A protein surface made mostly of loops poses an awkward chemical problem. Exposed backbone and polar side chains sit beside aromatic and aliphatic groups, so a partner has to cover the oily parts while replacing the hydrogen bonds that the polar parts made with water. The site here was such a surface, on an ASCH domain-containing protein from Fibrobacteraceae, and its partner was an 87-residue minibinder. Every structure and outcome below was computed, so the verdicts reflect predicted interfaces rather than measured affinities.

The target sequence: MKTLTLSLKKQWFDKIKSGEKKEEYRENSEYWQRRLYRSMDANDAEFKNFDRLVFTLGYPNAGDKERRLVFKNPRIRIGTGRPEWGAEPGKQYFVITWED

The starting binder: SLEEVALELMRQQGLTSPKFQMNVYNSIYKSRKAGMTEEEVREKMVKRILRQAARKRARAAGMSPEEVKAAAAAAAGEDDDDDDDDQ

Predicted structure:
């Protein structure tokens, strides 16, 4: 089982918990490229496959379920995001979606 | 949209990597920010994709770096010096 764990500020954690926010955004930085692509080859990199997505509020102790949201089958795509969910208009992101 | 046209062209050319997709979409975004017209952005985008498809074929055929560069130029006409900072 492969898990993608992402930390969130409270604002976005709460919106995801409520079901309002349906996707999460990460910058096209070297850090995220290394985290999300299978390799760093310029032309043939596919996304890693994850079975589970965990959002955390900060860095909670193990067993702190109040500060964790667990989802199934995250998908990653390239796209713009919604400004009301923290995206800069027109900017391209790694867009992460999930199933319940 | 230009992004939809680009995605379809990339698909037709066998260029399915999300990393290349990000390269193309960011190029469109940056070109618009730089003030290029939509027609200029479209032409630049198409050439970028066709050159990449030619490079992929040439590399798969075992061609040298010089032959790969020549194949890209043949596919999209004259080279644009600002296109090849990503390999």

The binder initially presented its second helix to the site. Ser17, just before that helix, joined Pro18 and Lys19 against the target's loop running from Tyr37 to Phe47. Farther along, Gln21, Met22 and Tyr25 met the target's strand residue Ile78, while Asn26 and Tyr29 reached its loop around Gly90 to Gln92. This design was the first running best.

Applied to it, Pro18→Met + Tyr25→His was predicted to strongly disfavor binding. Pro18 had nestled against the target's Tyr37, Glu46 and Phe47, and Tyr25 against its Ile78 and Gln92, but the variant could not be placed reliably on the target. Methionine is longer than proline and histidine is smaller and more polar than tyrosine, so either could have spoiled the fit.

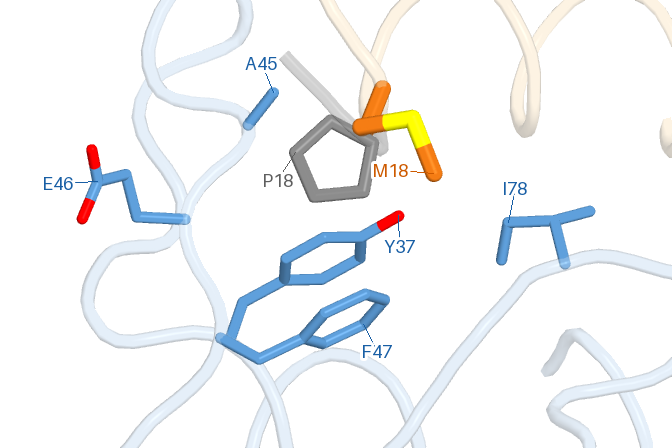
Pro18→Met near the target's Tyr37, Glu46 and Phe47, with the old side chain gray, the new one orange and target residues blue, as in all the close-ups. The close-ups each come from a single predicted structure, whose polar contacts are dashed; the discussion ignores those that don't recur across predictions.

The next variant, Asn26→Asp, was a predicted improvement on the running best and replaced it. Asn26 had rested against the target's Gln92, whereas aspartate only grazed Asn28. The gains appeared elsewhere: the binder's Lys33 formed a salt bridge with the target's Glu88, Ser17 found the backbone of Ala42, and Lys19 settled against Met40, although Gln21 lost touch with Ile78. Swapping an amide for a carboxylate may have subtly reseated the helix.

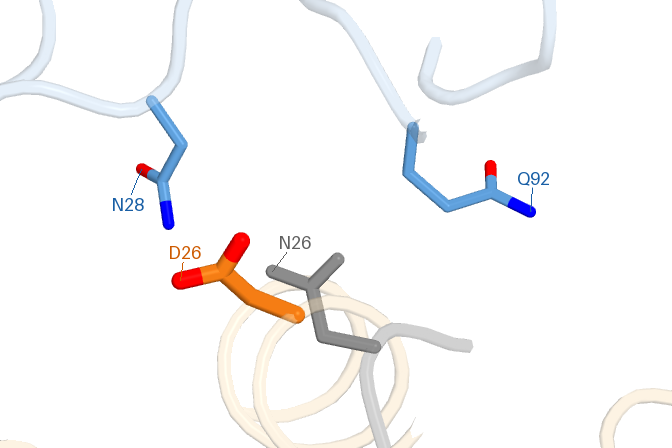
Asn26→Asp beside the target's Asn28 and Gln92.

The binder bearing Tyr29→Trp performed much like the running best in the predictions and was not kept. Tyrosine had hydrogen-bonded to the target's Glu88 while lying against that residue, Gly90 and Lys91. Tryptophan covered the same stretch without the hydrogen bond, its broader ring perhaps making up the difference.

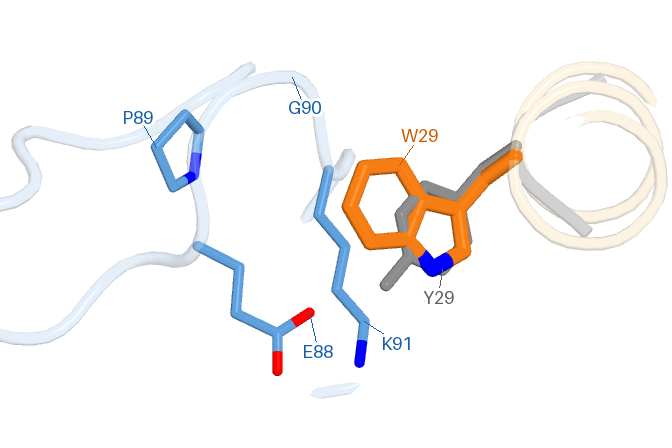
Tyr29→Trp along the target's loop from Glu88 to Lys91.

Met22→Ile was predicted to disfavor binding heavily. From the second helix, Met22 had reached among the target's Asn28, Ile78, Gln92, Tyr93 and Phe94, and with isoleucine no dependable arrangement emerged. Both side chains are hydrophobic, so shape was the likely issue: methionine is slender and flexible, while isoleucine is shorter and branches close to the backbone.

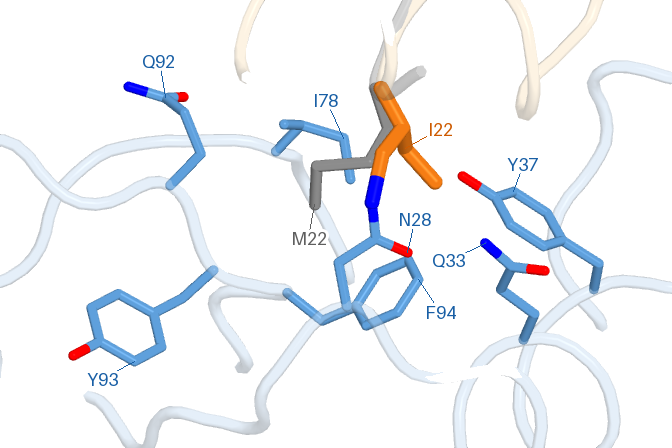
Met22→Ile among the target's Asn28, Ile78, Tyr93 and Phe94.

Met22→Leu + Tyr29→Lys came out as a large predicted regression, with no trustworthy model of the complex. Leucine offered a forked side chain where methionine had threaded toward the target's Tyr93 and Phe94. Lysine removed the ring at position 29 and put a positive charge near the target's Lys91, though also near Glu88. Their effects could not be separated.

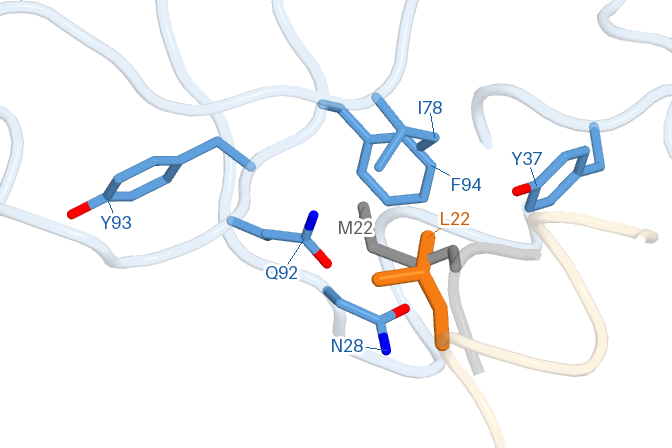
Met22→Leu with the target's Ile78, Tyr93 and Phe94.

The binder carrying Pro18→Leu + Lys19→Gln + Met22→Phe fell far short of the running best in the calculations, and its placement became uncertain. Lys19 had lain along the target's Tyr37, Met40, Ala42 and Ala45 and hydrogen-bonded to the Met40 backbone. Glutamine lacked its charge and reach, while the other changes added bulk at close-fitting positions. Any of the three might have been responsible.

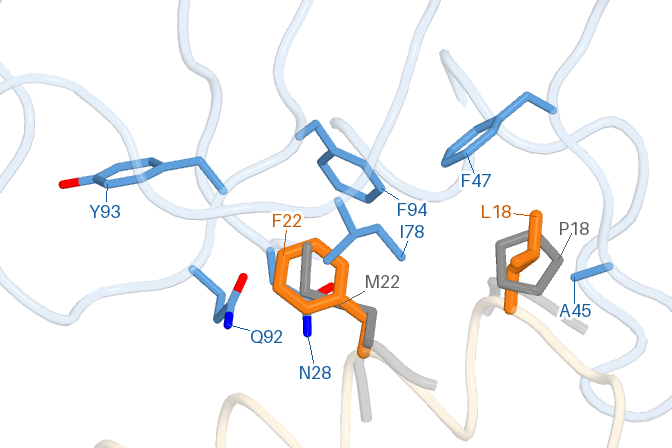
Met22→Phe and Pro18→Leu near the target's Phe47, Ile78, Tyr93 and Phe94.

Introduced together, Lys19→Trp + Tyr25→Ser were expected to weaken binding severely. No reliable complex was found. Tryptophan put a rigid ring where lysine's thin chain had followed the target's loop past Met40, and serine was probably too short to cover Ile78 and Gln92 as tyrosine had. Crowding at one spot and a gap at the other were both plausible.

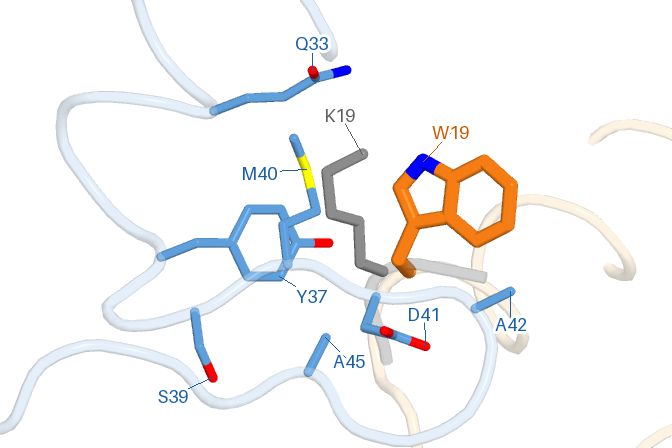
Lys19→Trp beside the target's Tyr37, Met40, Ala42 and Ala45.

Pro18→Val + Tyr29→Trp + Met63→Lys scored as a predicted improvement, and all three changes entered the running best. Val18 kept proline's contacts with the target's Tyr37, Glu46 and Phe47 and added a backbone-to-backbone hydrogen bond with Ala45. Valine is similarly compact but has the backbone NH that proline lacks. Trp29 extended its contact to the target's Pro89, and Gln21 returned to Ile78, while position 63, in a binder loop, made no lasting contact before or after. Since tryptophan alone had been neutral, valine was an appealing explanation, but it was never tested separately.

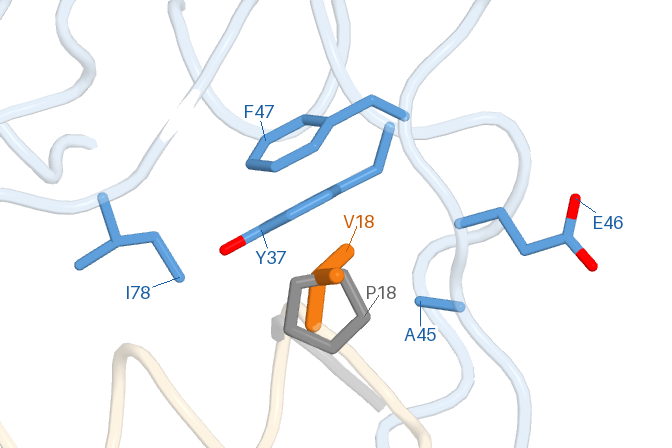
Pro18→Val against the target's Tyr37, Ala45, Glu46 and Phe47.

In the models, the binder with Val18→Asp + Trp29→Tyr + Arg59→Lys badly underperformed the new running best and had no well-defined position on the target. Tyr29 had been acceptable earlier, which cast suspicion on the other changes. Aspartate put a negative charge beside the target's Glu46 and the rings of Tyr37 and Phe47. Lysine replaced an arginine on the binder's third helix that had hydrogen-bonded to the target's Asn43.

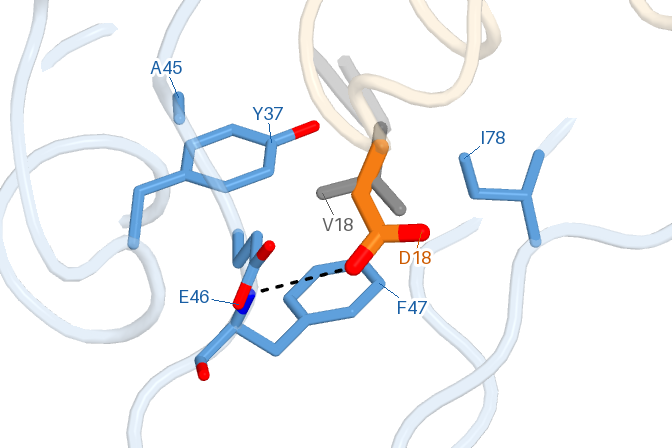
Val18→Asp near the target's Tyr37, Glu46 and Phe47.

On its own, Ser17→Ile was predicted to disfavor binding sharply, leaving no convincing complex. Ser17 had hydrogen-bonded to the backbone of the target's Ala42 and Ala45 while tucked against Asn43 and Asp44. Isoleucine has no hydroxyl and needs more room, so it probably could neither fit this polar turn nor satisfy it.

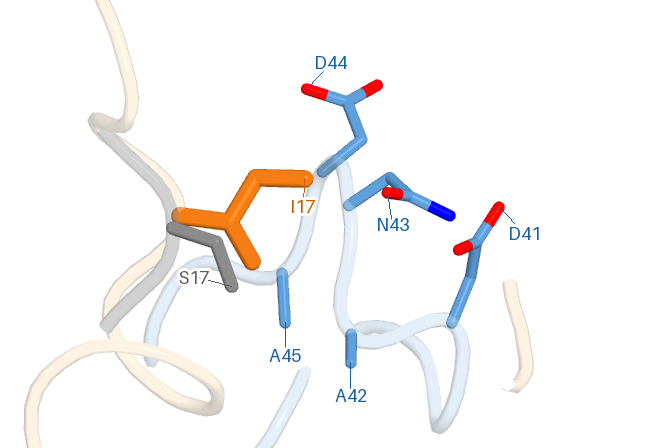
Ser17→Ile, laid onto the earlier design's pose, with the target's loop from Asp41 to Ala45.

Met22→Tyr amounted to a steep predicted regression, and the binder could no longer be docked with assurance. An aromatic ring might seem a natural partner for the target's Tyr93 and Phe94, but tyrosine is wider and stiffer than methionine and brings a hydroxyl that needs a partner. Alongside the isoleucine result, this suggested a space suited to a narrow, flexible chain.

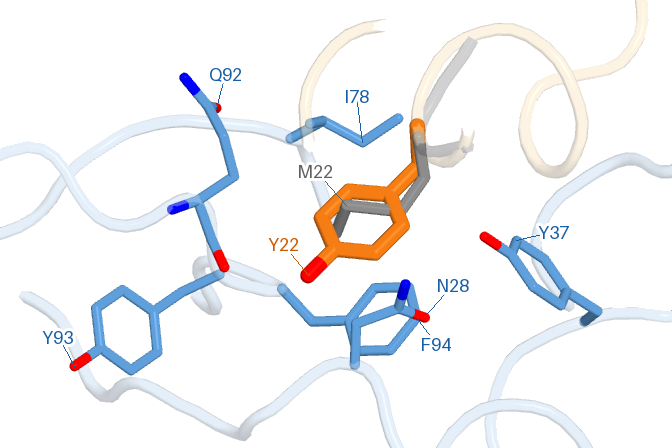
Met22→Tyr, laid onto the earlier design's pose, among the target's Asn28, Ile78, Tyr93 and Phe94.

The binder bearing Tyr25→Phe did far worse than the running best in the predictions, with no credible bound structure. Only a hydroxyl had been removed, and Tyr25 had shown no hydrogen bond to the target, just its contacts with Ile78 and Gln92. The hydroxyl may have suited a partly solvated edge, but the contacts did not explain so large a loss.

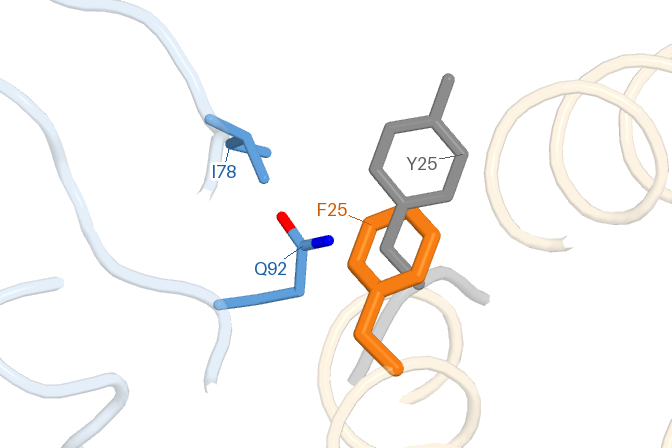
Tyr25→Phe next to the target's Ile78 and Gln92.

Applied to the running best, Arg59→Ser was computed to disfavor binding markedly, and the binder's placement became unreliable. Serine was presumably too short to reach the target's Asn43 from the third helix. The earlier variant with lysine here had also failed, amid other changes, which was consistent with a need for arginine's reach and its broad, hydrogen-bonding tip.

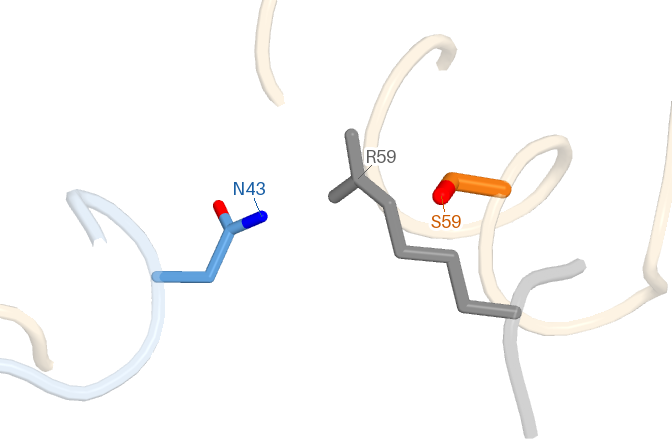
Arg59→Ser with the target's Asn43.

Gln21→Ile + Asp85→Tyr registered as a major predicted step backward and yielded no dependable complex. Gln21 had leaned on the target's Ile78, and Asp85, in the binder's acidic tail, had only brushed Ala42. A branched side chain may have fitted poorly at position 21, or a ring may have disturbed the tail, but neither change was isolated.

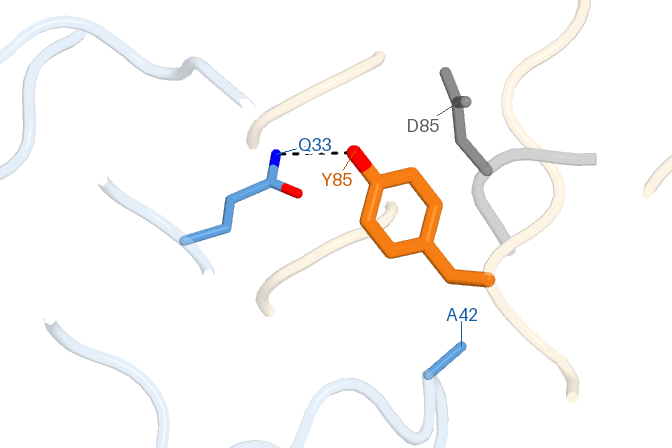
Asp85→Tyr near the target's Gln33 and Ala42.

The binder with Asp26→Thr + Glu78→Pro outperformed the running best in the predictions and took its place. Aspartate had only skimmed the target's Asn28 and Gln92, whereas threonine hydrogen-bonded to Asn28, a natural pairing of hydroxyl and amide. Meanwhile Lys19 lost contact with the target's Ala45, and Met22 with Gln92. The binder's position 78 had no persistent target contact as either residue. The new hydrogen bond was the visible explanation, although proline might have helped by stiffening its loop.

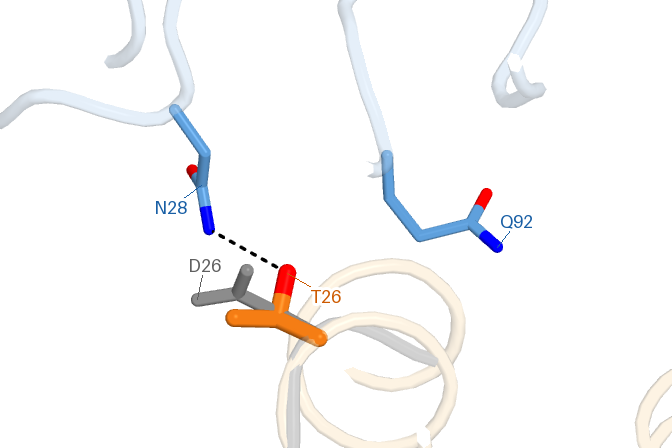
Asp26→Thr beside the target's Asn28 and Gln92.

Met45→Phe, in the binder's third helix, was predicted to disfavor binding. Neither side chain steadily touched the target, and the contacts of Lys19 with the target's Ala45 and of Met22 with Gln92 actually returned. The interface therefore did not account for the decline, though the larger ring may have altered how the binder's own helices fitted together.

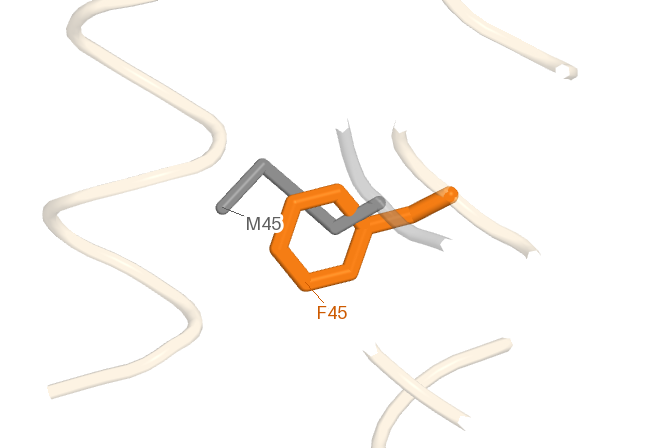
The binder's Met45→Phe, with no target residue close enough to be drawn.

Val5→Glu + Thr16→Lys + Asp80→Ser made essentially no predicted difference, and the running best stayed. Position 5, in the binder's first helix, and position 80, in a loop, made no sustained contact before or after. Lys16 merely grazed the target's Ala45, as threonine had. These side chains probably had too little to do with the target for their charges to matter much.

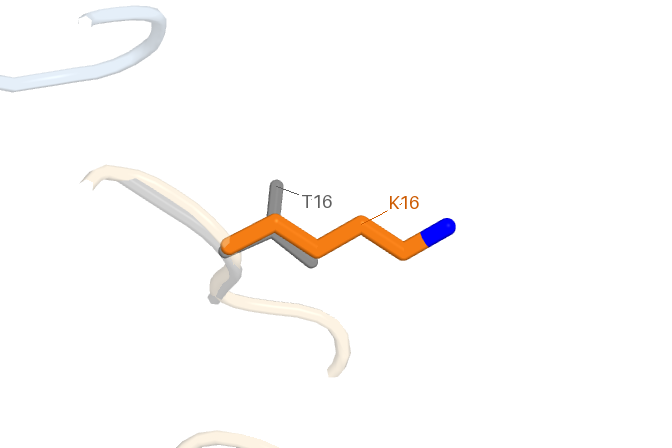
The binder's Thr16→Lys, with no target residue near enough to show.

The binder bearing Thr16→Lys + Glu43→Asp came out far below the running best in the models. Lys16 again only brushed the target's Ala45, and the binder's position 43 had no steady contact with either acid, yet Thr26 lost its hydrogen bond to the target's Asn28. Because Lys16 had been tolerated in other company, Asp43 was the likelier cause. Aspartate suits helices less well than glutamate and may have unsettled the third helix.

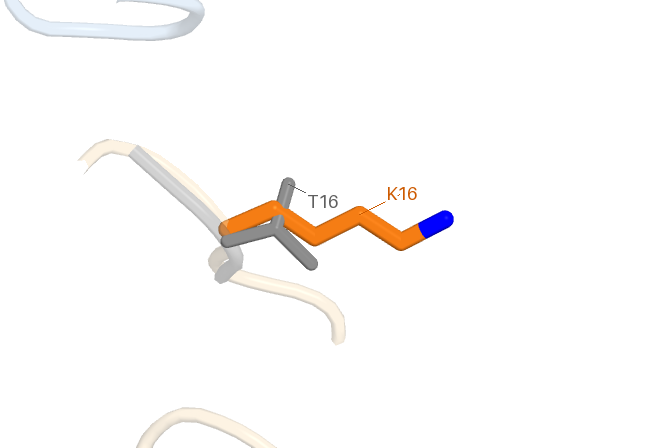
The binder's Thr16→Lys, with no target residue within drawing distance.

The best design overall was thus the one that gained Thr26 and Pro78. Relative to the start it carried Pro18→Val + Asn26→Thr + Tyr29→Trp + Met63→Lys + Glu78→Pro, and it ranked far higher, with a confidently predicted interface.

Its sequence: SLEEVALELMRQQGLTSVKFQMNVYTSIWKSRKAGMTEEEVREKMVKRILRQAARKRARAAGKSPEEVKAAAAAAAGPDDDDDDDDQ

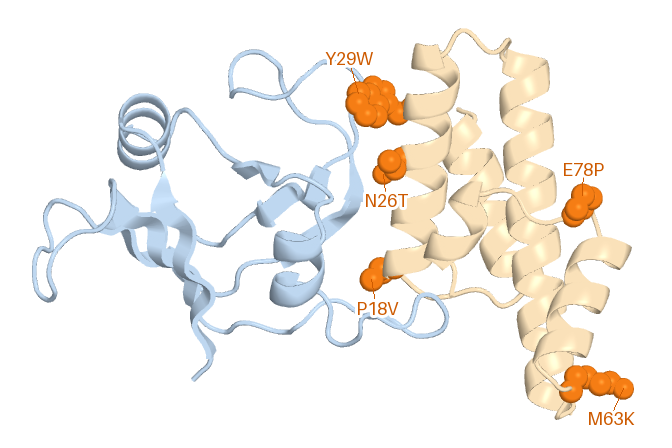
The final complex, with the target pale blue, the binder pale orange and the side chains that differ from the start as orange spheres.

For this target, the predictions favored a binder whose second helix spanned the site with closely fitted side chains. At its center they preferred slender Met22 against the target's Ile78, Tyr93 and Phe94, flanked by Gln21 and by Tyr25 with its hydroxyl intact. At one end they favored small, polar Ser17 for the backbone of the target's Ala42 and Ala45, compact Val18 against Tyr37 and Phe47, and long Lys19 beside Met40. Arg59 reached the target's Asn43 from the third helix, accompanied by Gln52. At the other end, the best model had Thr26 bonded to the target's Asn28, an aromatic residue at position 29 over Gly90 and Lys91, and Lys33 paired with Glu88.

The predictions argued against branching or rings at binder position 22, hydrophobic bulk at 17, loss of the hydroxyl at 25 and a short side chain at 59. Larger or charged residues at 18 and replacements at 19 or 21 also looked risky, though these were tried only in combination. Even away from the interface, they favored leaving the binder's third helix as it was.